Client: A threonine on one of the target's helices sits ringed by binder side chains. The target is the divalent cation tolerance protein of Brachymonas denitrificans, and the binder is a nanobody.

Target sequence: MSPVTRLPCPDAAIPDSSSAVAVITTIDDRELARTMAHAVVEQGLAACVQISAIESVYRWEGAVGEGQEWRLSCKTRRELVEPLKQAIRTLHSYTVPELHVQPLFAVDADYAQWLLDETAGTRPAGGNANATN

Starting nanobody: QVQLVESGGGLVQAGGSLRLSCAASGSIFIGNISGWYRQAPGKERELVAAIIGLSPNTYYADSVKGRFTISRDNAKNTVYLQMNSLKPEDTAVYYCAAFSLVDAEQYWGQGTQVTVSS

Co-folded model of the target and the binder:
């Protein structure tokens, strides 16, 4: 018998941790950041949103500027990336916001399951838009 | 494809009121995210107000708090923006927008001009 003792695998399906992602955006209005975070969590598009204060340094109109922003990290499953990005753009004040996706590597199984559970009731129609005429 | 049509814009004196309407050609607002944006000449687009979810929650930009009210009439598939105590700074093209969770799509209206004269 191998000396390696396997940990018991739960009988329940273990979520595919490769499907967990963070959708990242930034904005310069704290109240709007909070509104956006609440909206996407309430809609089931994200399991949670972390908001952090950041300083940004950027080139704008030939000069280097800086400013304070709030970064939102929206934890969700890969299948919800596109509807989540569109919800963010609906509320976003910038014409060209930072908006990108970071895959999450080696997510703890319990956290991955929680993330899946909190977003499992959301099923965007995808190609099911119904022209009612 | 659902279409959004704004109406109610126009010319008004400072201190006056207008009510904007955004009518949808299908059921899109209930339980979803919708809002009003504005863009003045030479300025970036600004979210003015949003109405979110079933309960619903609302958001207002600081520049309009206490003066503007967003509301939704689910039976009419219409979102409203009541604009009171208007100022010349409120002059802009006002756009209605919505995100439909079921369609996984964002929708925009064509815009309606609001001009507030001194």
């Amino acid at each position: 018998m191998s000396p390696v003792t396997r940990l018991p695998c739960p009988d329940a399906a273990i979520p595919d941790s490769s499907s967990a992602v963070a959708v990242i955006t930034t904005i310069d209005d704290r109240e709007l950041a909070r509104t956006m975070a609440h909206a996407v969590v309430e809609q089931g598009l994200a399991a949670c949103v972390q908001i952090s204060a950041i300083e940004s340094v950027y080139r704008w109109e030939g000069a280097v500027g800086e400013g304070q922003e709030w970064r939102l990290s929206c934890k969700t499953r890969r299948e919800l990336v596109e509807p989540l990005k569109q919800a963010i753009r609906t509320l976003h004040s910038y014409t060209v916001p930072e908006l990108h996706v970071q895959p999450l590597f080696a997510v703890d199984a319990d956290y991955a399951q929680w993330l899946l559970d909190e977003t499992a009731g959301t099923r965007p129609a995808g190609g099911n838009a119904n022209a009612t005429n | 494809q659902v279409q959004l049509v704004e109406s109610g814009g126009g010319l008004v004196q400072a201190g006056g009121s207008l009510r904007l309407s955004c009518a949808a050609s299908g059921s899109i607002f209930i339980g979803n995210i919708s809002g009003w944006y504005r863009q003045a000449p030479g300025k970036e687009r600004e979210l003015v107000a949003a109405i979110i979810g079933l309960s619903p929650n609302t958001y207002y930009a600081d520049s309009v708090k206490g003066r503007f009210t967003i509301s939704r009439d689910n039976a009419k598939n219409t979102v409203y923006l009541q604009m009171n105590s208007l100022k010349p700074e409120d002059t802009a093209v006002y756009y209605c927008a919505a995100f439909s969770l079921v369609d996984a799509e964002q929708y925009w209206g064509q815009g309606t001009q609001v001009t507030v004269s001194s």

How do they meet?

Consultant: That threonine is T90, numbering each chain sequentially rather than by an antibody scheme. The binder's I33, Y37, F99 and Q106 gather around it, while its Y59 lies against the target's D29, E31 and L32. Every structure and outcome here is a computed prediction, not a laboratory measurement.

Client: Taking the best design so far as the parent, what do the binder mutations G53Y and Y59P in CDR2 do?

Consultant: This variant is predicted to bind far more weakly. Y59 hydrogen-bonds to the target's D29 and rests against E31 and L32, while G53 has no steady contact; with both replaced, no reliable pose emerges. Proline removes the aromatic ring and tyrosine adds bulk where there was none, so either could be responsible.

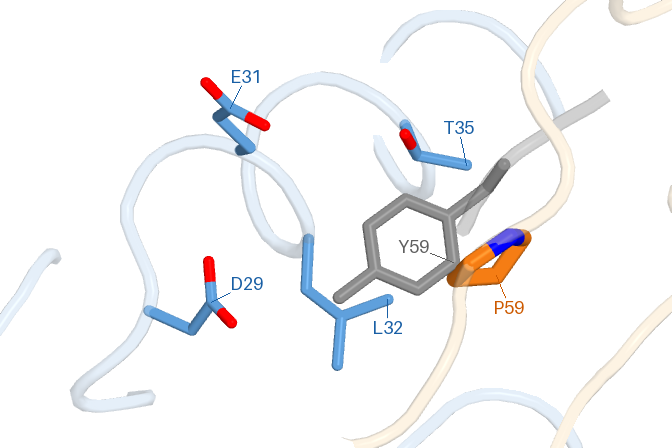
Y59P near target D29, E31, L32 and T35, with the old side chain gray, the new one orange and target residues blue. Throughout, dashed lines are the polar contacts of just the one model drawn; some don't hold up in repeat predictions, and the text doesn't count them.

Client: What about Y59F, with V102P in CDR3?

Consultant: The pair is expected to reduce affinity sharply, and the binder's placement becomes uncertain. Phenylalanine keeps the ring but lacks the hydroxyl that reaches target D29. V102 only grazes target A125 and G126, yet proline could reshape CDR3, so the missing hydroxyl cannot take all the blame.

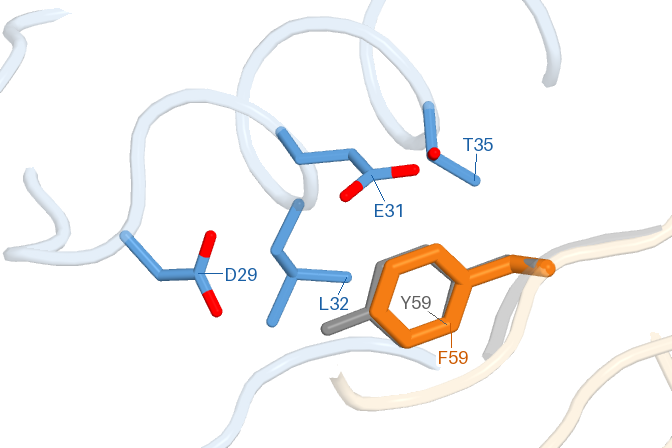
Y59F overlaid on the parent's pose, beside target D29, E31, L32 and T35.

Client: And F99L alone, in CDR3?

Consultant: It underperforms in silico. F99 lies across the target's helical P83, Q86, A87 and T90, whereas the leucine variant has no dependable pose. Leucine is still hydrophobic, but probably fits this surface less well than a flat ring.

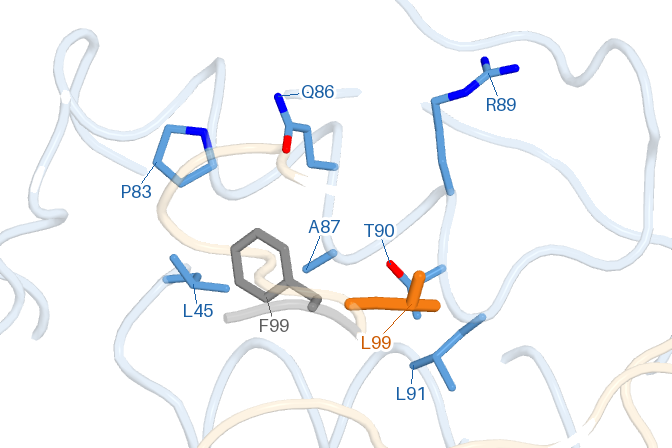
F99L overlaid on the parent's pose, near target P83, Q86, A87 and T90.

Client: How does I33S in CDR1 fare with G53L?

Consultant: Much weaker binding is predicted. I33 nestles against target Q43, A87, T90 and L91, and the variant cannot be placed with confidence. Small, polar serine would give up that nonpolar packing, though leucine at 53 may also disturb CDR2.

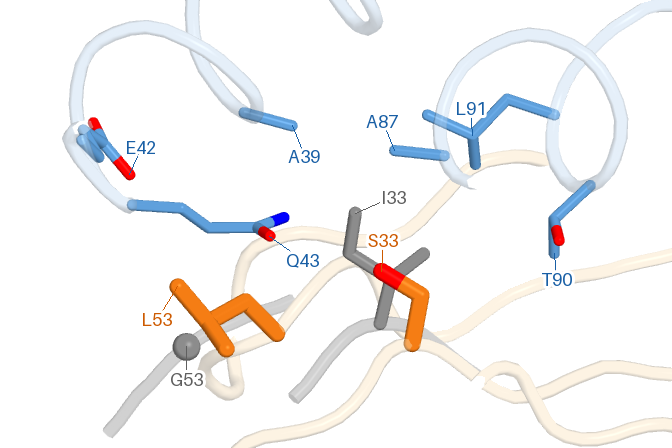
I33S and G53L with target A39, E42, Q43, A87, T90 and L91.

Client: Suppose G31L in CDR1 is combined with Y59R?

Consultant: That underperforms badly in silico. In the parent, G31's backbone hydrogen-bonds to target Q43; the variant yields no convincing complex. Arginine might seem suited to the target's acidic D29 and E31, but it sacrifices the tyrosine ring, and leucine may not adopt glycine's backbone shape. Their effects cannot be separated.

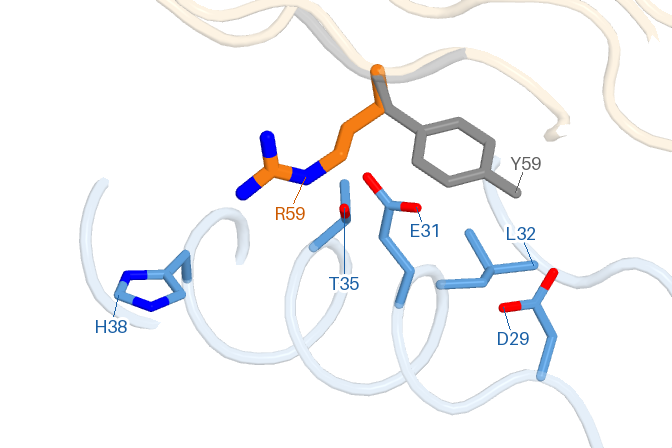
Y59R overlaid on the parent's pose, near target D29, E31, L32, T35 and H38.

Client: What happens with N57K in CDR2?

Consultant: It is expected to enhance affinity, and this variant becomes the parent. Asparagine brushes target E42, while lysine brushes H38. A positive charge near the acidic E42 may help, but such light contacts do not really explain the gain.

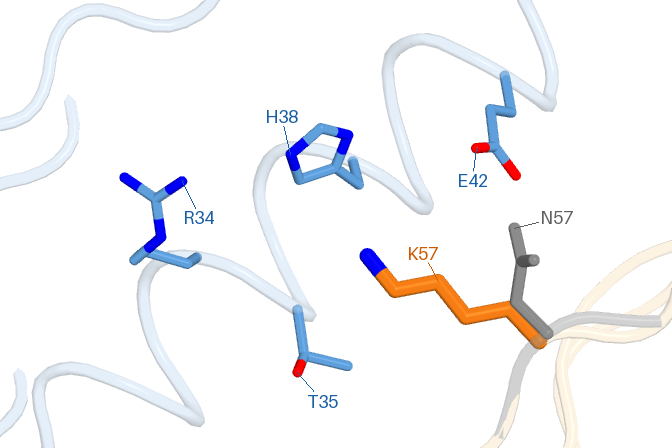
N57K beside target R34, T35, H38 and E42.

Client: And I52N, in the same loop?

Consultant: Predicted affinity falls steeply. I52 sits against the target's A39 and L91, and with asparagine no trustworthy pose remains. The two side chains are similar in size, so the likely problem is a polar amide placed against nonpolar neighbors.

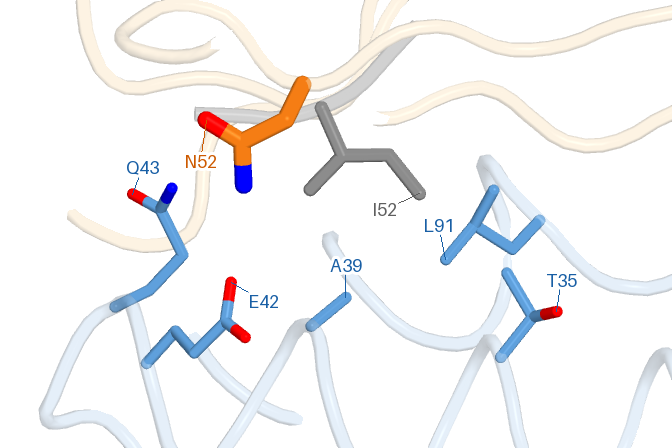
I52N overlaid on the parent's pose, among target T35, A39, E42, Q43 and L91.

Client: What do K57Q and Y59Q do together?

Consultant: They are expected to reduce affinity greatly. K57 only skims target H38, whereas Y59 engages D29, E31 and L32, and the variant has no settled position on the target. Glutamine can form hydrogen bonds, but supplies neither the charge at 57 nor the aromatic face at 59. Both losses may matter.

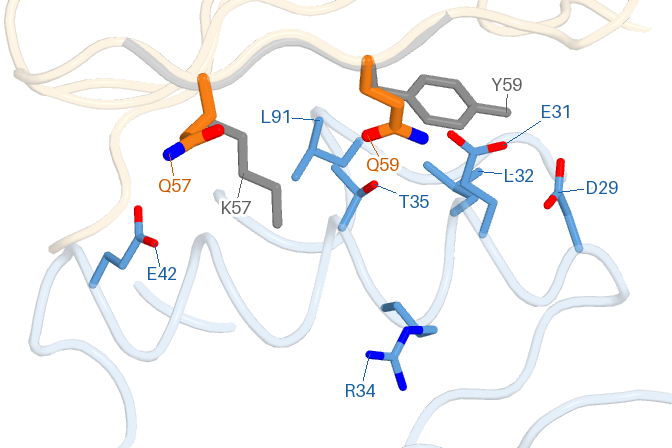
K57Q and Y59Q overlaid on the parent's pose, near target D29, E31, L32, T35 and E42.

Client: What about Y59L by itself?

Consultant: This variant is predicted to bind far more weakly, with no reliable pose. Here position 59 is isolated, and hydrophobicity alone appears insufficient. Tyrosine probably suits the site by pairing a ring against target E31 and L32 with a hydroxyl for D29.

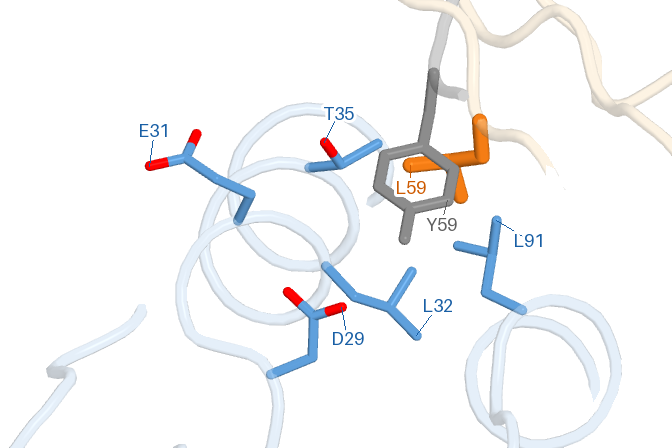
Y59L beside target D29, E31, L32, T35 and L91.

Client: How about K57Y with F99W?

Consultant: It underperforms the parent by a wide margin in silico. F99 fits among target L45, P83, Q86, A87 and T90, while the variant's arrangement is unresolved. Tryptophan may be too large there, although replacing the lysine near target H38 could also contribute.

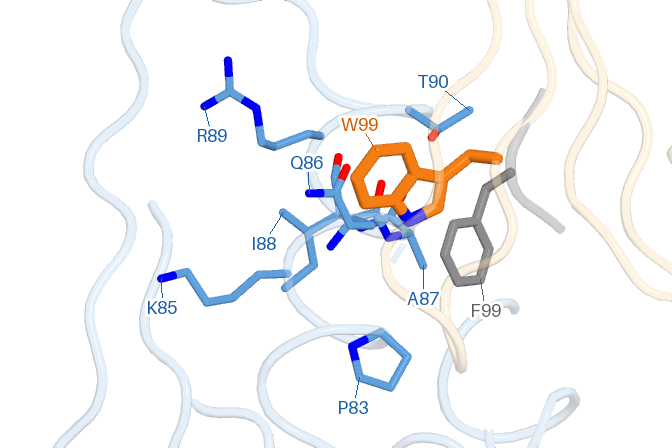
F99W overlaid on the parent's pose, near target P83, Q86, A87 and T90.

Client: What does I33F do?

Consultant: Predicted affinity is about unchanged, and the parent keeps isoleucine. I33 contacts target T90 and L91; phenylalanine retains only L91, and the pose shifts. Binder K57, F99 and L101 gain packing against target H38, L91 and A39, respectively. Meanwhile, binder Y37 loses its hydrogen bonds to the backbone of target T90 and H92, and binder L47 leaves target L32. The gains and losses seem to cancel.

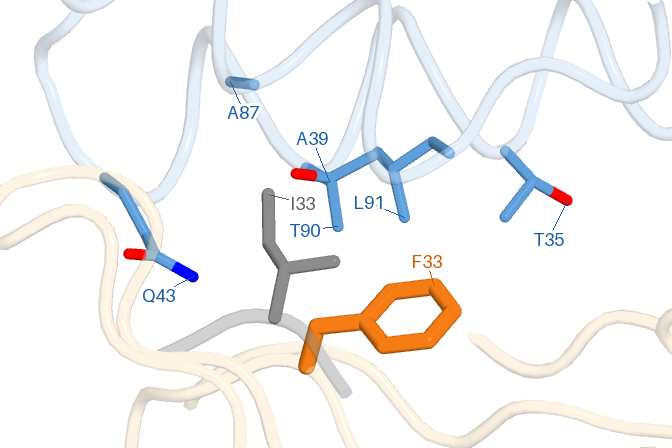
I33F among target T35, A39, Q43, A87, T90 and L91.

Client: And K57R with A104G in CDR3?

Consultant: The variant is predicted to bind more tightly, so both mutations carry forward. Where lysine only skimmed target H38, arginine lies against T35 and H38, hydrogen-bonds to H38 and forms a salt bridge with E42. Its broad, charged guanidinium group suits that combination. G104 keeps alanine's faint contacts with target P83, Q86, P124 and A125. The contacts point toward arginine, but its effect is not isolated.

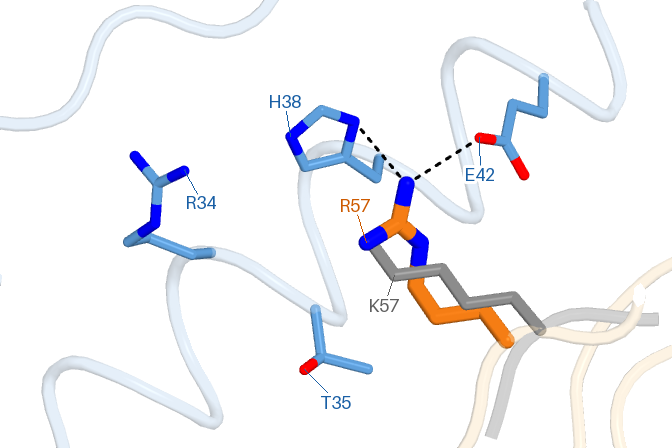
K57R beside target R34, T35, H38 and E42.

Client: What comes of I28G and S34A, both in CDR1?

Consultant: This variant strongly outperforms in silico and becomes the parent. Neither position touches the target steadily, before or after. Elsewhere, binder Q106 gains packing against target Q86 and R89, plus a hydrogen bond to R89's backbone. The pair may change how the loops settle, but direct contacts do not explain the result, and neither mutation can be credited alone.

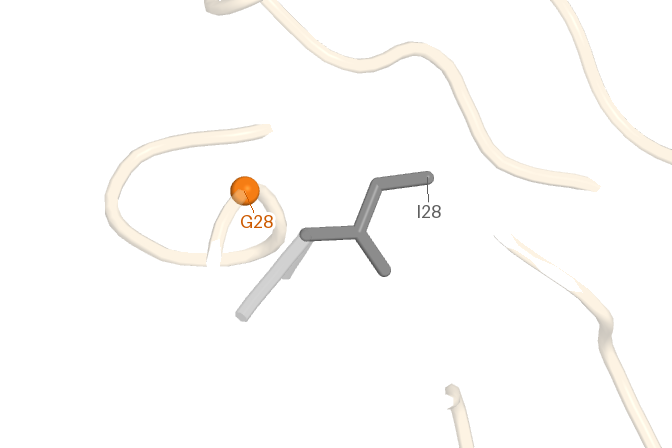
I28G with the old binder overlaid on the new pose, and no target residue near enough to draw.

Client: What about G53M, with D103T in CDR3?

Consultant: A large drop in affinity is expected. G53 lightly touches target Q43, as D103 does target A125, and the variant gives no credible pose. Every variant that enlarges position 53 fares poorly, hinting at a need for glycine's size or flexibility, but each also carries another mutation.

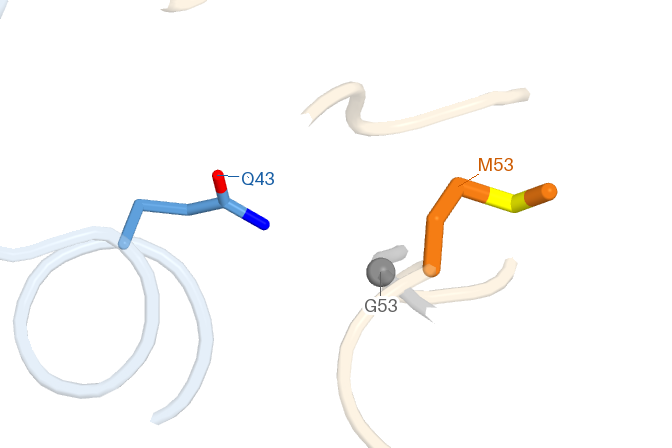
G53M beside target Q43.

Client: And L54S in CDR2 with Q106P in CDR3?

Consultant: It is predicted to bind more weakly, so the parent stays. Position 54 has no stable contact either way. Q106 lies along target Q86, R89 and T90, hydrogen-bonding to T90 and the backbone of R89; proline keeps only the Q86 packing. Binder I33 trades target A87 and T90 for A39, binder I52 loses target L91, and binder L101 gains target T122. Losing glutamine's hydrogen bonds is a plausible cause, though L54S may contribute.

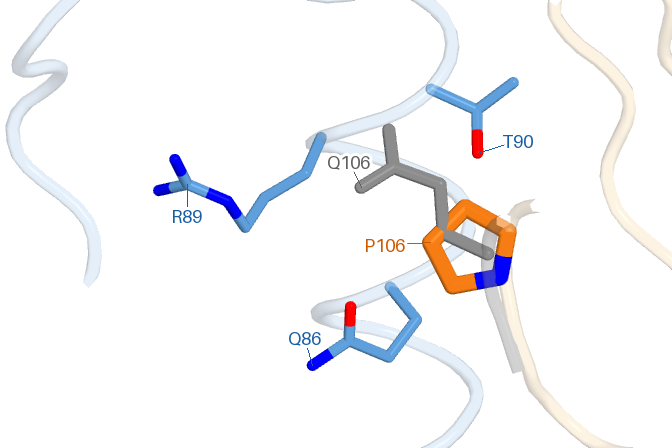
Q106P beside target Q86, R89 and T90.

Client: Which design comes out best overall?

Consultant: The one carrying I28G, S34A, N57R and A104G relative to the start. It is predicted to bind far more tightly than the starting nanobody, with a confidently modelled interface.

Final sequence: QVQLVESGGGLVQAGGSLRLSCAASGSGFIGNIAGWYRQAPGKERELVAAIIGLSPRTYYADSVKGRFTISRDNAKNTVYLQMNSLKPEDTAVYYCAAFSLVDGEQYWGQGTQVTVSS

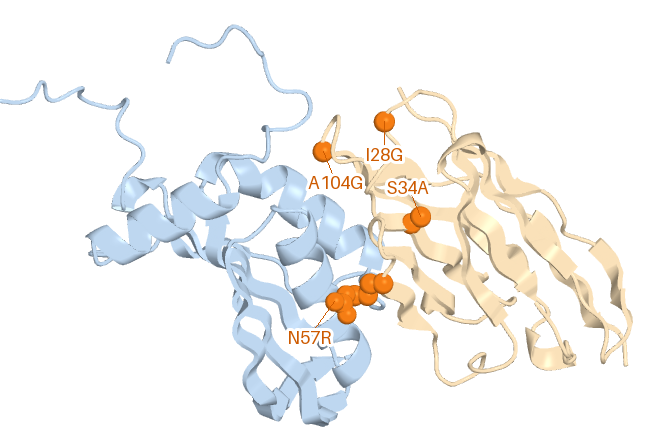
The whole final complex, with the target pale blue, the binder pale orange and side chains that differ from the start as orange spheres.

Client: So what does this target want from a binder?

Consultant: The predictions favor a nonpolar center with polar contacts around it. Binder I52 covers target A39 and L91, F99 spans L45 and the helix from P83 to T90, and position 33 accepts isoleucine or phenylalanine against L91. Around these, the favored side chains are tyrosine at 59 for target D29, E31 and L32, arginine at 57 for H38 and E42, and glutamine at 106 for R89 and T90, though those last two rest on paired mutations. In the framework, Y37 hydrogen-bonds to the target's backbone and K65 forms a salt bridge with target E31, but neither is varied. G28 and A34 are favored together, despite making no steady contact.

The clearest things to avoid are polar asparagine at 52 and leucine in place of the rings at 59 or 99. More tentatively, the predictions also disfavor other replacements for Y59, serine at 33, bulk at 53, tryptophan at 99 and proline at 102 or 106.